Fitting a helical minibinder to a DUF6960 family protein

This site on a DUF6960 family protein from Deinococcus poses a mixed chemical problem: acidic side chains, which are costly to strip of water, surround a hydrophobic patch on its strands. The starting binder has 66 residues and meets the site with two helices joined by a loop. Nothing here has been assayed; all structures and effects on binding are a model's predictions.

Target sequence: MEKVRRFGLYPWFEEHGVHLVHSDDLDAWRALGPYGRVFELLGEEGEYLALGYGDQIFWVRPELWRELRDVPFGVGDRVQTQDRIEGIIYEALWHHQHEQAFYLILKQGRRTTKRYSKYDLT

Starting binder: QSREAEEIKRELLRIMRRLGRIERLLDRQSGGSSSESSRRIRDRYDRNREKLSRISRMLEEEQRRQ

Here is the predicted structure of the unmutated complex.
Amino acid sequence: MEKVRRFGLYPWFEEHGVHLVHSDDLDAWRALGPYGRVFELLGEEGEYLALGYGDQIFWVRPELWRELRDVPFGVGDRVQTQDRIEGIIYEALWHHQHEQAFYLILKQGRRTTKRYSKYDLT
Amino acid sequence: QSREAEEIKRELLRIMRRLGRIERLLDRQSGGSSSESSRRIRDRYDRNREKLSRISRMLEEEQRRQ
């Protein structure tokens, strides 16, 4: 049976407290800036969730996790646009007004700025 | 000097602990997860393994200067 991928938000700011993020990951977490990003839930261990974003992984407490539905892609995924251009997702972000994820892709190793929805990709 | 070597050692330990946590995630995946899910976690393991190698080399060079 194939496992369903789970995605969500972690709207963290410094005032929520550094205790919510594993101390080993805090510097990378701050450098990333987690607000507005769509993370993949990779697993759970003890008091932490393991969140993926591209080739990075972070251990965070569950208090701020907000699971999303109907998110099919994450950072690092190879996808194809409707005009048959292949790319790799380098950003997965949440559009709060439209309540949906949007993606930016690398084309031939170059970052592009067009925003793609799940309906624009395969 | 010794403060710089201490910072490098602390980073090594953080990476080693992260590798351990990733290994435990992989162990939980082995019983029935899709190969795609396991592949994504293994990719993260490989990235951290590469970083560990670079940081270990930095420590060796820092110790050689002292």

Each variant is compared with the baseline, the best design so far, and its substitutions are kept only if it becomes the new baseline. Residues belong to the binder unless marked as the target's.

Arg17 forms a salt bridge with target Asp24, and loop residue Gln29 hydrogen-bonds to the backbone of target Leu42. How does Arg17Gly/Gln29Lys look for binding? Poor; predicted binding deteriorates. Gly17 loses the bridge, while Lys29 keeps the hydrogen bond but brings positive charge near target Lys3. Either change could be responsible.

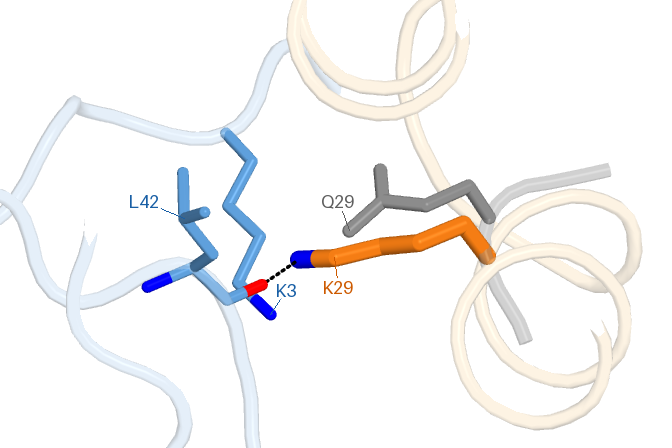
Gln29Lys beside target Lys3 and Leu42, with the old side chain gray, the new one orange and target residues blue. Dashes in these pictures mark polar contacts in a single prediction; the discussion ignores those that don't recur across predictions.

Gln29 bonds to target Leu42, while Glu36 in the second helix has no steady partner. If we introduce Gln29Asp/Glu36Pro, does binding go down? No, it is predicted to go up, and this becomes the baseline. Asp29 forms a salt bridge with target Lys3, Pro36 grazes target Glu2, and Arg28 loses a backbone hydrogen bond to target Glu44. The new charge pair may explain the gain, though proline could contribute.

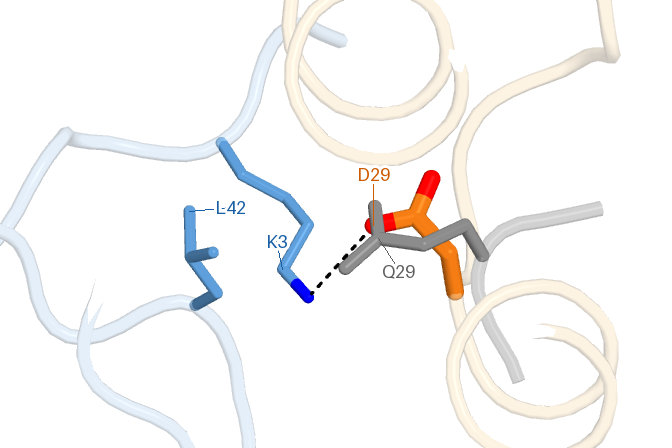
Gln29Asp beside target Lys3 and Leu42.

Leu25 rests on target Leu42, Gly43 and Ala50; Arg44 lies against target Leu42 and Ile57 and hydrogen-bonds to the target backbone at Gly54 and Gln56. What happens with Leu25Phe/Arg44Trp? Modelled binding gets weaker. Phe25 additionally reaches target Ile57 and Trp59, but Trp44 finds no steady contact and the binder shifts. The extra packing apparently cannot replace the arginine's network.

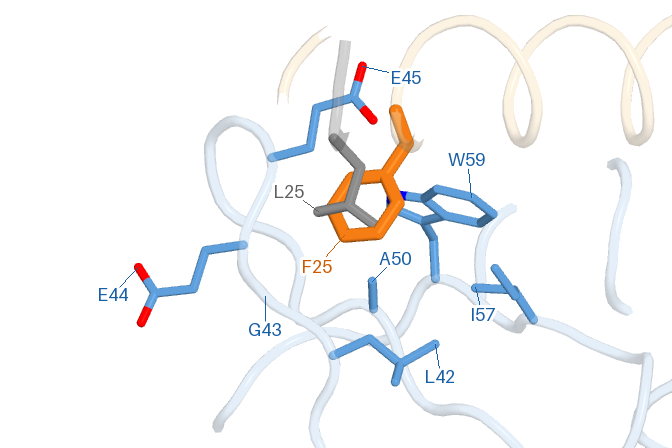
Leu25Phe among target Leu42, Ala50, Ile57 and Trp59.

Arg17 and Arg21 both pair with target Asp24; Arg21 also hydrogen-bonds to target His22 and leans on target Trp59. Can Arg17Ser/Arg21Gln be regarded as beneficial? No, it is predicted to be strongly detrimental. The model cannot place the binder reliably, plausibly because neutral side chains forfeit both salt bridges.

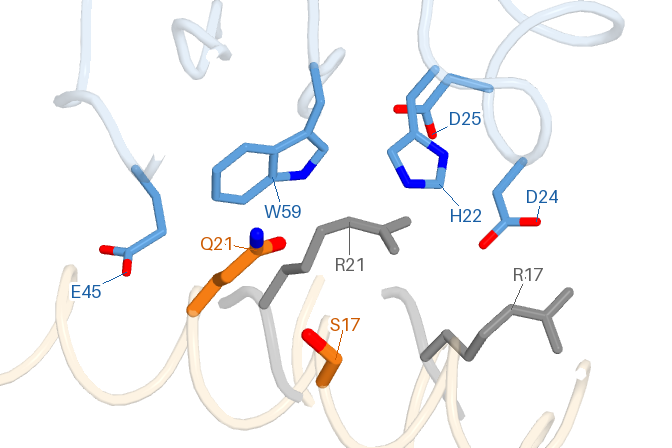
Arg17Ser/Arg21Gln near target His22, Asp24 and Trp59.

Arg24 forms a salt bridge with target Glu45, and Ser30 brushes target Lys3. Is Arg24Phe/Ser30Gly likely to gain or lose affinity? It is expected to lose a great deal. Phe24 still touches target Glu45 but cannot balance its charge. Gly30 has no steady contact and may also loosen the loop.

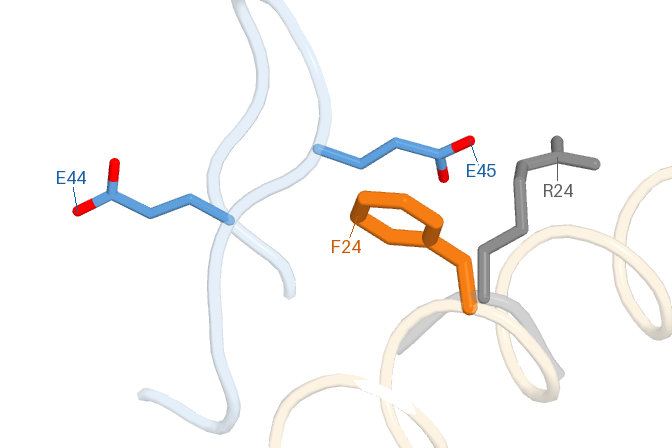
Arg24Phe beside target Glu44 and Glu45.

Leu25 covers the patch around target Ala50, and Pro36 just reaches target Glu2. How does Leu25Gln/Pro36Ala look? Very poor; computed binding deteriorates sharply, leaving no dependable bound arrangement. Burying a polar amide on that patch is a likely cost, although the proline is lost too.

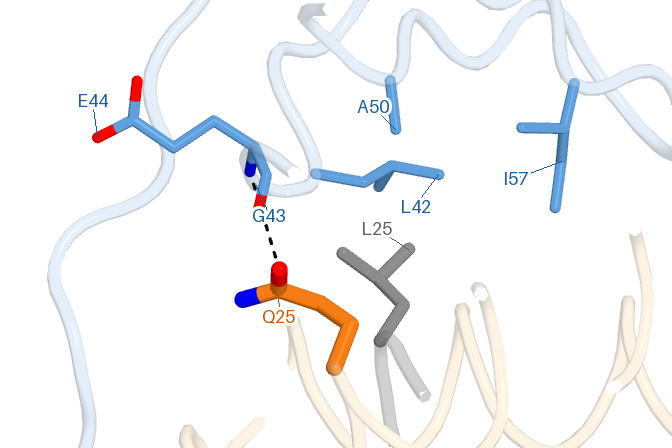
Leu25Gln among target Leu42, Gly43 and Ala50.

Arg18 pairs with target Asp25, bonds to the backbone of target Asp24 and lies on target Trp59. Arg40 pairs with target Glu40, close to target Arg5. If we introduce Arg18Ser/Arg40Lys, does binding go down? Yes, it drops steeply in the prediction, and the docking becomes uncertain. Serine seems too short to do Arg18's jobs, and Lys40 may add to the loss.

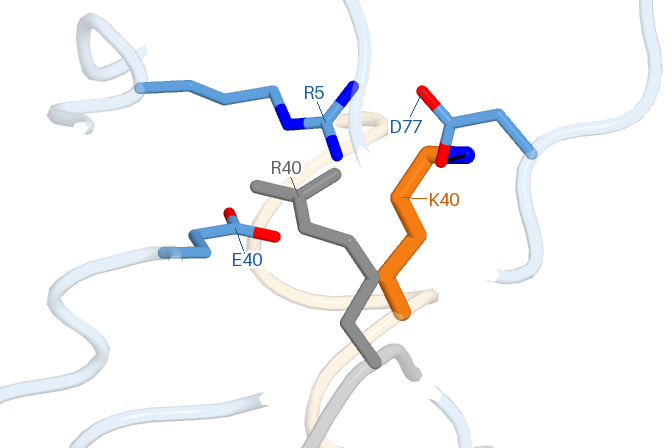
Arg40Lys near target Arg5, Glu40 and Asp77.

Arg17 and Arg40 pair with target Asp24 and Glu40, respectively. What happens if we go with Arg17Trp/Arg40Lys? Predicted binding gets much weaker, with no trustworthy complex. A bulky neutral ring probably suits the aspartate poorly, but its effect cannot be separated from the lysine's.

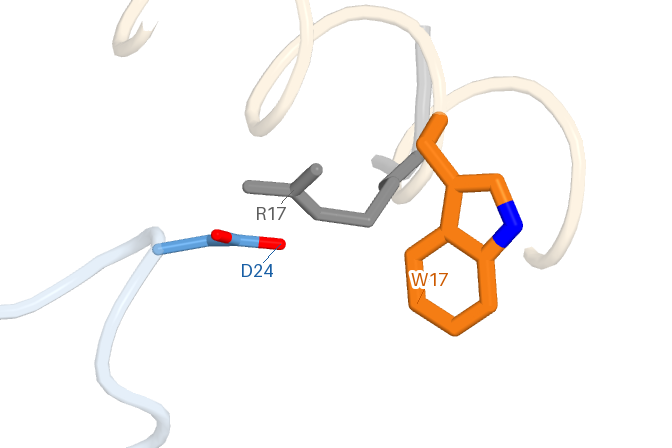
Arg17Trp near target Asp24, overlaid on the earlier design's pose.

Arg21 touches target His22, Asp24 and Trp59, while Arg40 engages target Glu40. Can Arg21Lys/Arg40Lys be regarded as beneficial? No, the model finds it highly detrimental and settles on no clear placement. Since charge is preserved, arginine's flat, hydrogen-bonding guanidinium group probably matters at one or both positions.

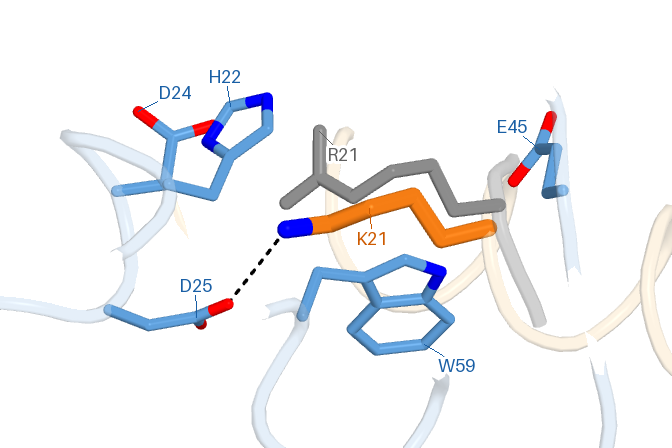
Arg21Lys near target His22, Asp24 and Trp59.

Arg17 bridges to target Asp24, and Arg47 to Asp55 in a target loop. Is Arg17Lys/Arg47Asn likely to gain or lose affinity? A large loss is predicted. Both replacements only graze their partners, and Arg18 and Arg21 lose some contact with target Asp24. Losing the salt bridges appears to unsettle neighboring interactions.

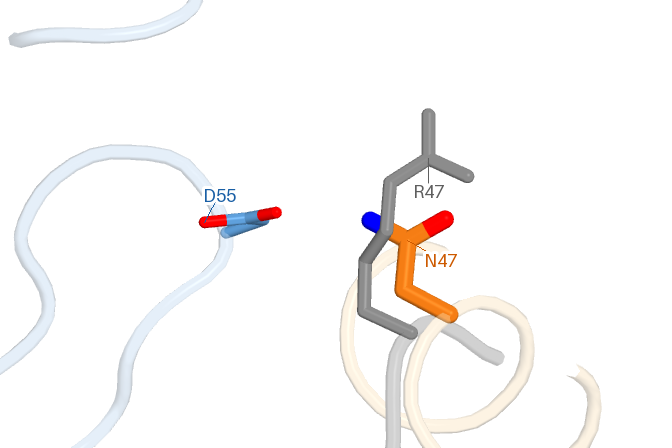
Arg47Asn beside target Asp55.

Along the first helix, Arg17 and Arg24 pair with target Asp24 and Glu45. How does Arg17Lys/Arg24Gln look? Very poor; modelled binding falls far, and the binder's position is unresolved. Glutamine lacks the charge, and lysine may lack the reach.

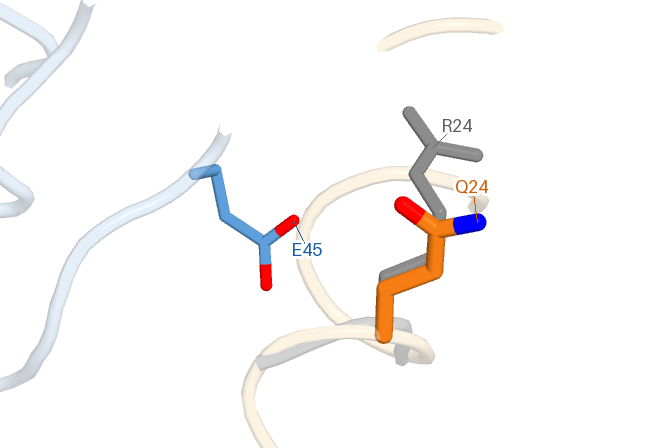
Arg24Gln beside target Glu45.

Arg21 sits among target His22, Asp24 and Trp59, and Arg40 by target Arg5 and Glu40. Does Arg21Tyr/Arg40Asp lower binding? Yes, predicted binding drops heavily, without a credible docking. Tyrosine cannot form the salt bridge, and repulsion between Asp40 and target Glu40 may outweigh any attraction to target Arg5.

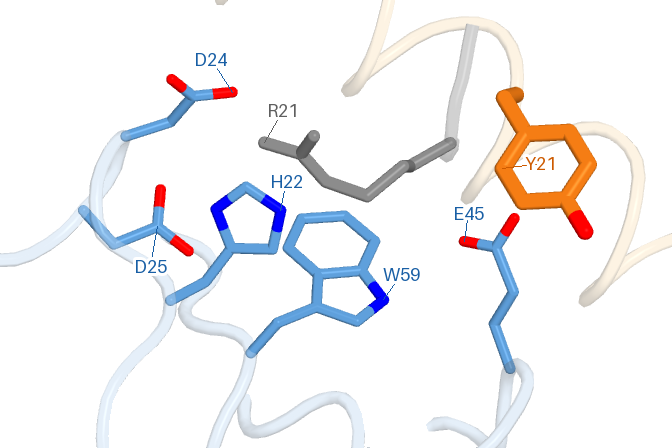
Arg21Tyr near target His22, Asp24 and Trp59, overlaid on the earlier design's pose.

Arg17 and Arg18 pair with the target's adjacent Asp24 and Asp25. What happens with Arg17Lys/Arg18Glu? Computed binding gets far weaker, and no reliable interface emerges. Glutamate is probably repelled by this acidic stretch, compounding any cost of Lys17.

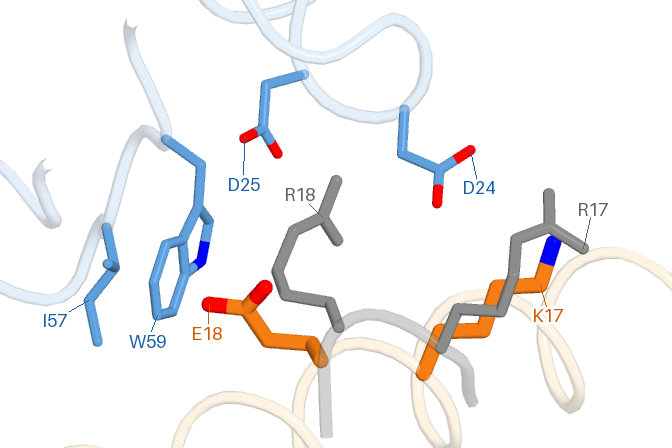
Arg17Lys/Arg18Glu near target Asp24, Asp25 and Trp59.

Arg24 engages target Glu45, and Leu25 covers target Leu42, Gly43 and Ala50. Can Arg24Lys/Leu25His be regarded as beneficial? No, it is predicted to be very harmful, with the bound geometry left in doubt. Histidine's polar ring may fit the patch badly, and lysine may pair less well.

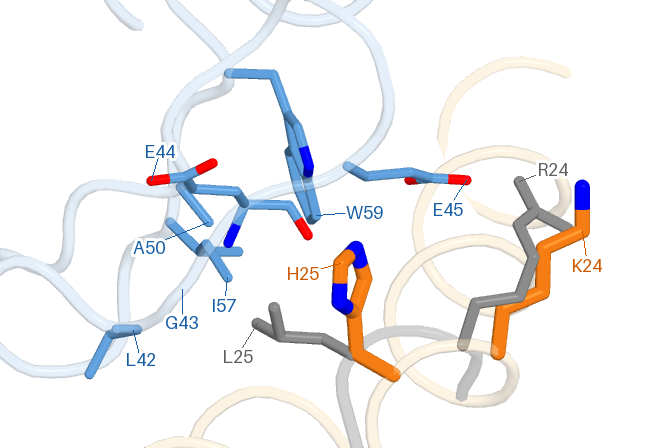
Arg24Lys/Leu25His near target Leu42, Glu45 and Ala50, overlaid on the earlier design's pose.

Ser38 has no steady target contact, while Arg47 forms a salt bridge with target Asp55. Is Ser38Ala/Arg47Tyr likely to gain or lose affinity? It is expected to gain, and becomes the baseline. Tyr47 rests against target Asp55 without the bridge, and Ala38 stays off the target. The contacts do not explain the gain; alanine may stabilize the helix, or the ring may pack better.

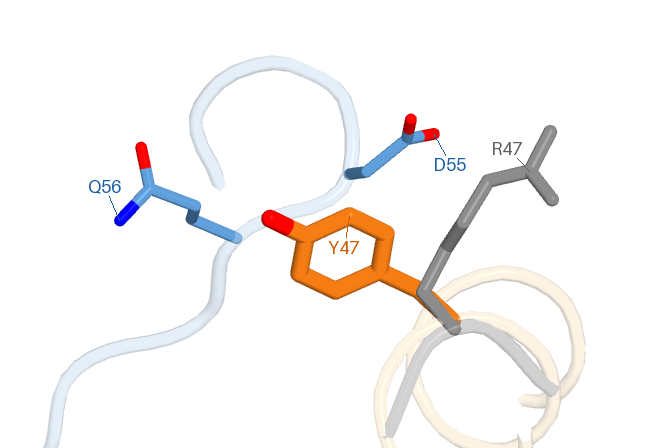
Arg47Tyr beside target Asp55 and Gln56.

Arg14 lies against target Asp24, and Leu25 against target Gly43 and Ala50. How does Arg14Phe/Leu25Thr look? Very poor; predicted binding deteriorates greatly, and the complex is ill defined. Short, branched threonine may underfill the patch and weaken the helix, while Phe14 removes positive charge near an acid.

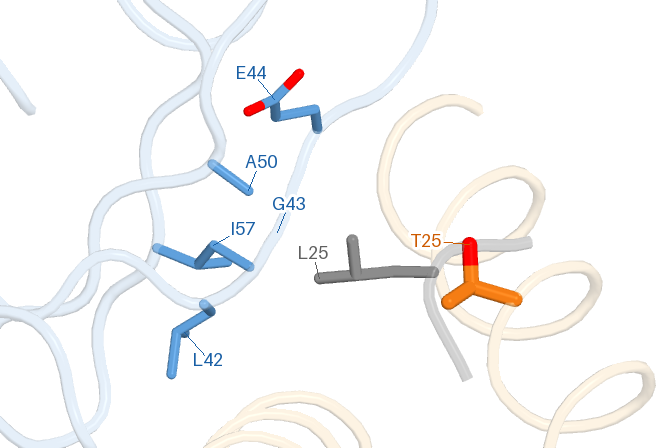
Leu25Thr among target Leu42, Gly43 and Ala50, overlaid on the earlier design's pose.

Neither Lys9 in the first helix nor Asp43 in the second steadily touches the target. What happens with Lys9Gln/Asp43Arg? Modelled binding improves, giving a new baseline. Arg43 rests on target Gly76 and hydrogen-bonds to its backbone, while Gln9 makes no steady contact. The added contact and the removal of an acid near an acidic target are plausible causes, though neither substitution is tested alone.

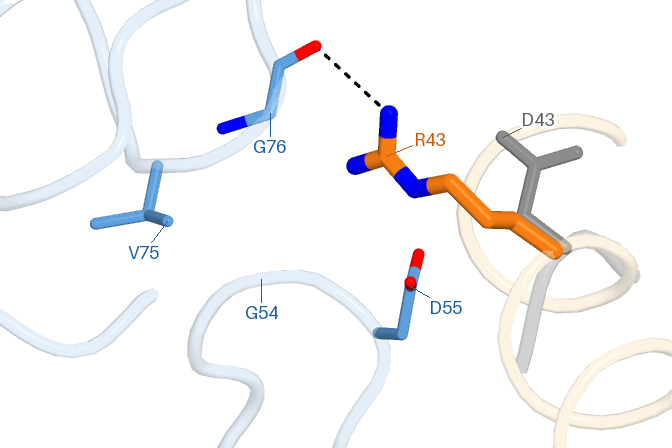
Asp43Arg near target Asp55, Val75 and Gly76.

Leu25 sits on target Leu42, Gly43 and Ala50, and Asp29 pairs with target Lys3. If we introduce Leu25Tyr/Asp29Glu, does binding go down? Yes, a steep drop is predicted, with no convincing placement. Tyrosine may be too large and polar for the patch, and the longer glutamate may misalign the salt bridge.

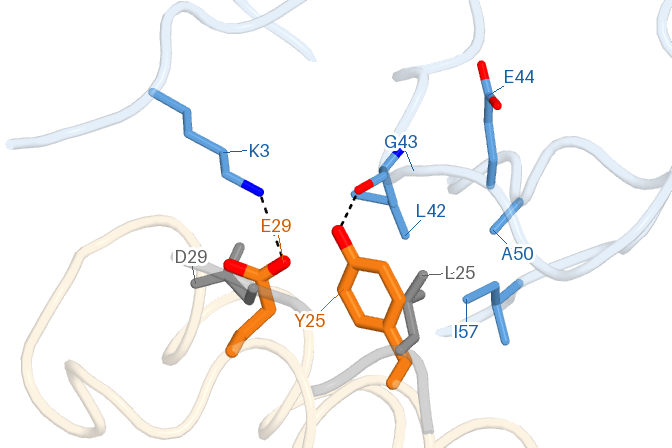
Leu25Tyr/Asp29Glu near target Lys3, Leu42 and Ala50.

The best design overall carries Lys9Gln/Gln29Asp/Glu36Pro/Ser38Ala/Asp43Arg/Arg47Tyr. It is predicted to bind far better than the start, and its interface is modelled with confidence.

Final binder: QSREAEEIQRELLRIMRRLGRIERLLDRDSGGSSSPSARRIRRRYDYNREKLSRISRMLEEEQRRQ

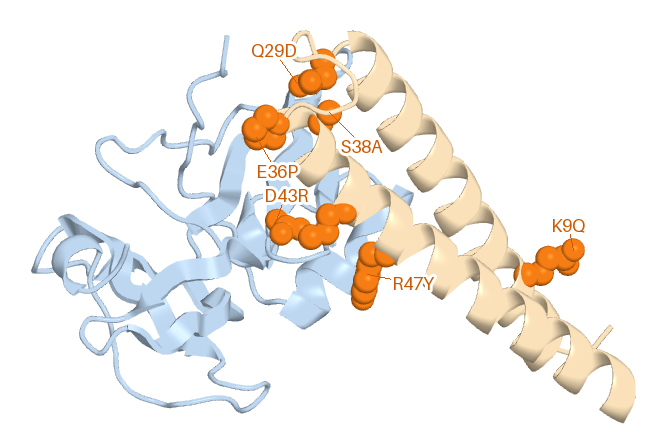
The final complex, with the target pale blue, the binder pale orange and side chains that differ from the start as orange spheres.

The predictions favor arginines around a compact hydrophobic center. On the first helix, Arg17, Arg18 and Arg21 meet the target's Asp24 and Asp25, with the latter two arginines also covering target Trp59, while Arg24 and Arg28 pair with target Glu45. On the second, Arg40 pairs with target Glu40, and Arg43 and Arg44 hydrogen-bond to the target backbone. Ile22, Leu25 and Ile41 supply the nonpolar packing, though the isoleucines are never varied. At the edges, the favored design has a short acid at position 29 facing target Lys3 and a tyrosine at 47, where a salt bridge appears dispensable.

The predictions disfavor variants that strip arginines from the first helix's contact face, even for lysine, replace Arg40 or Arg44, or give position 25 a polar or aromatic side chain. New charges facing like charges on the target also look best avoided. Because every variant changes two residues, each of these preferences remains an inference.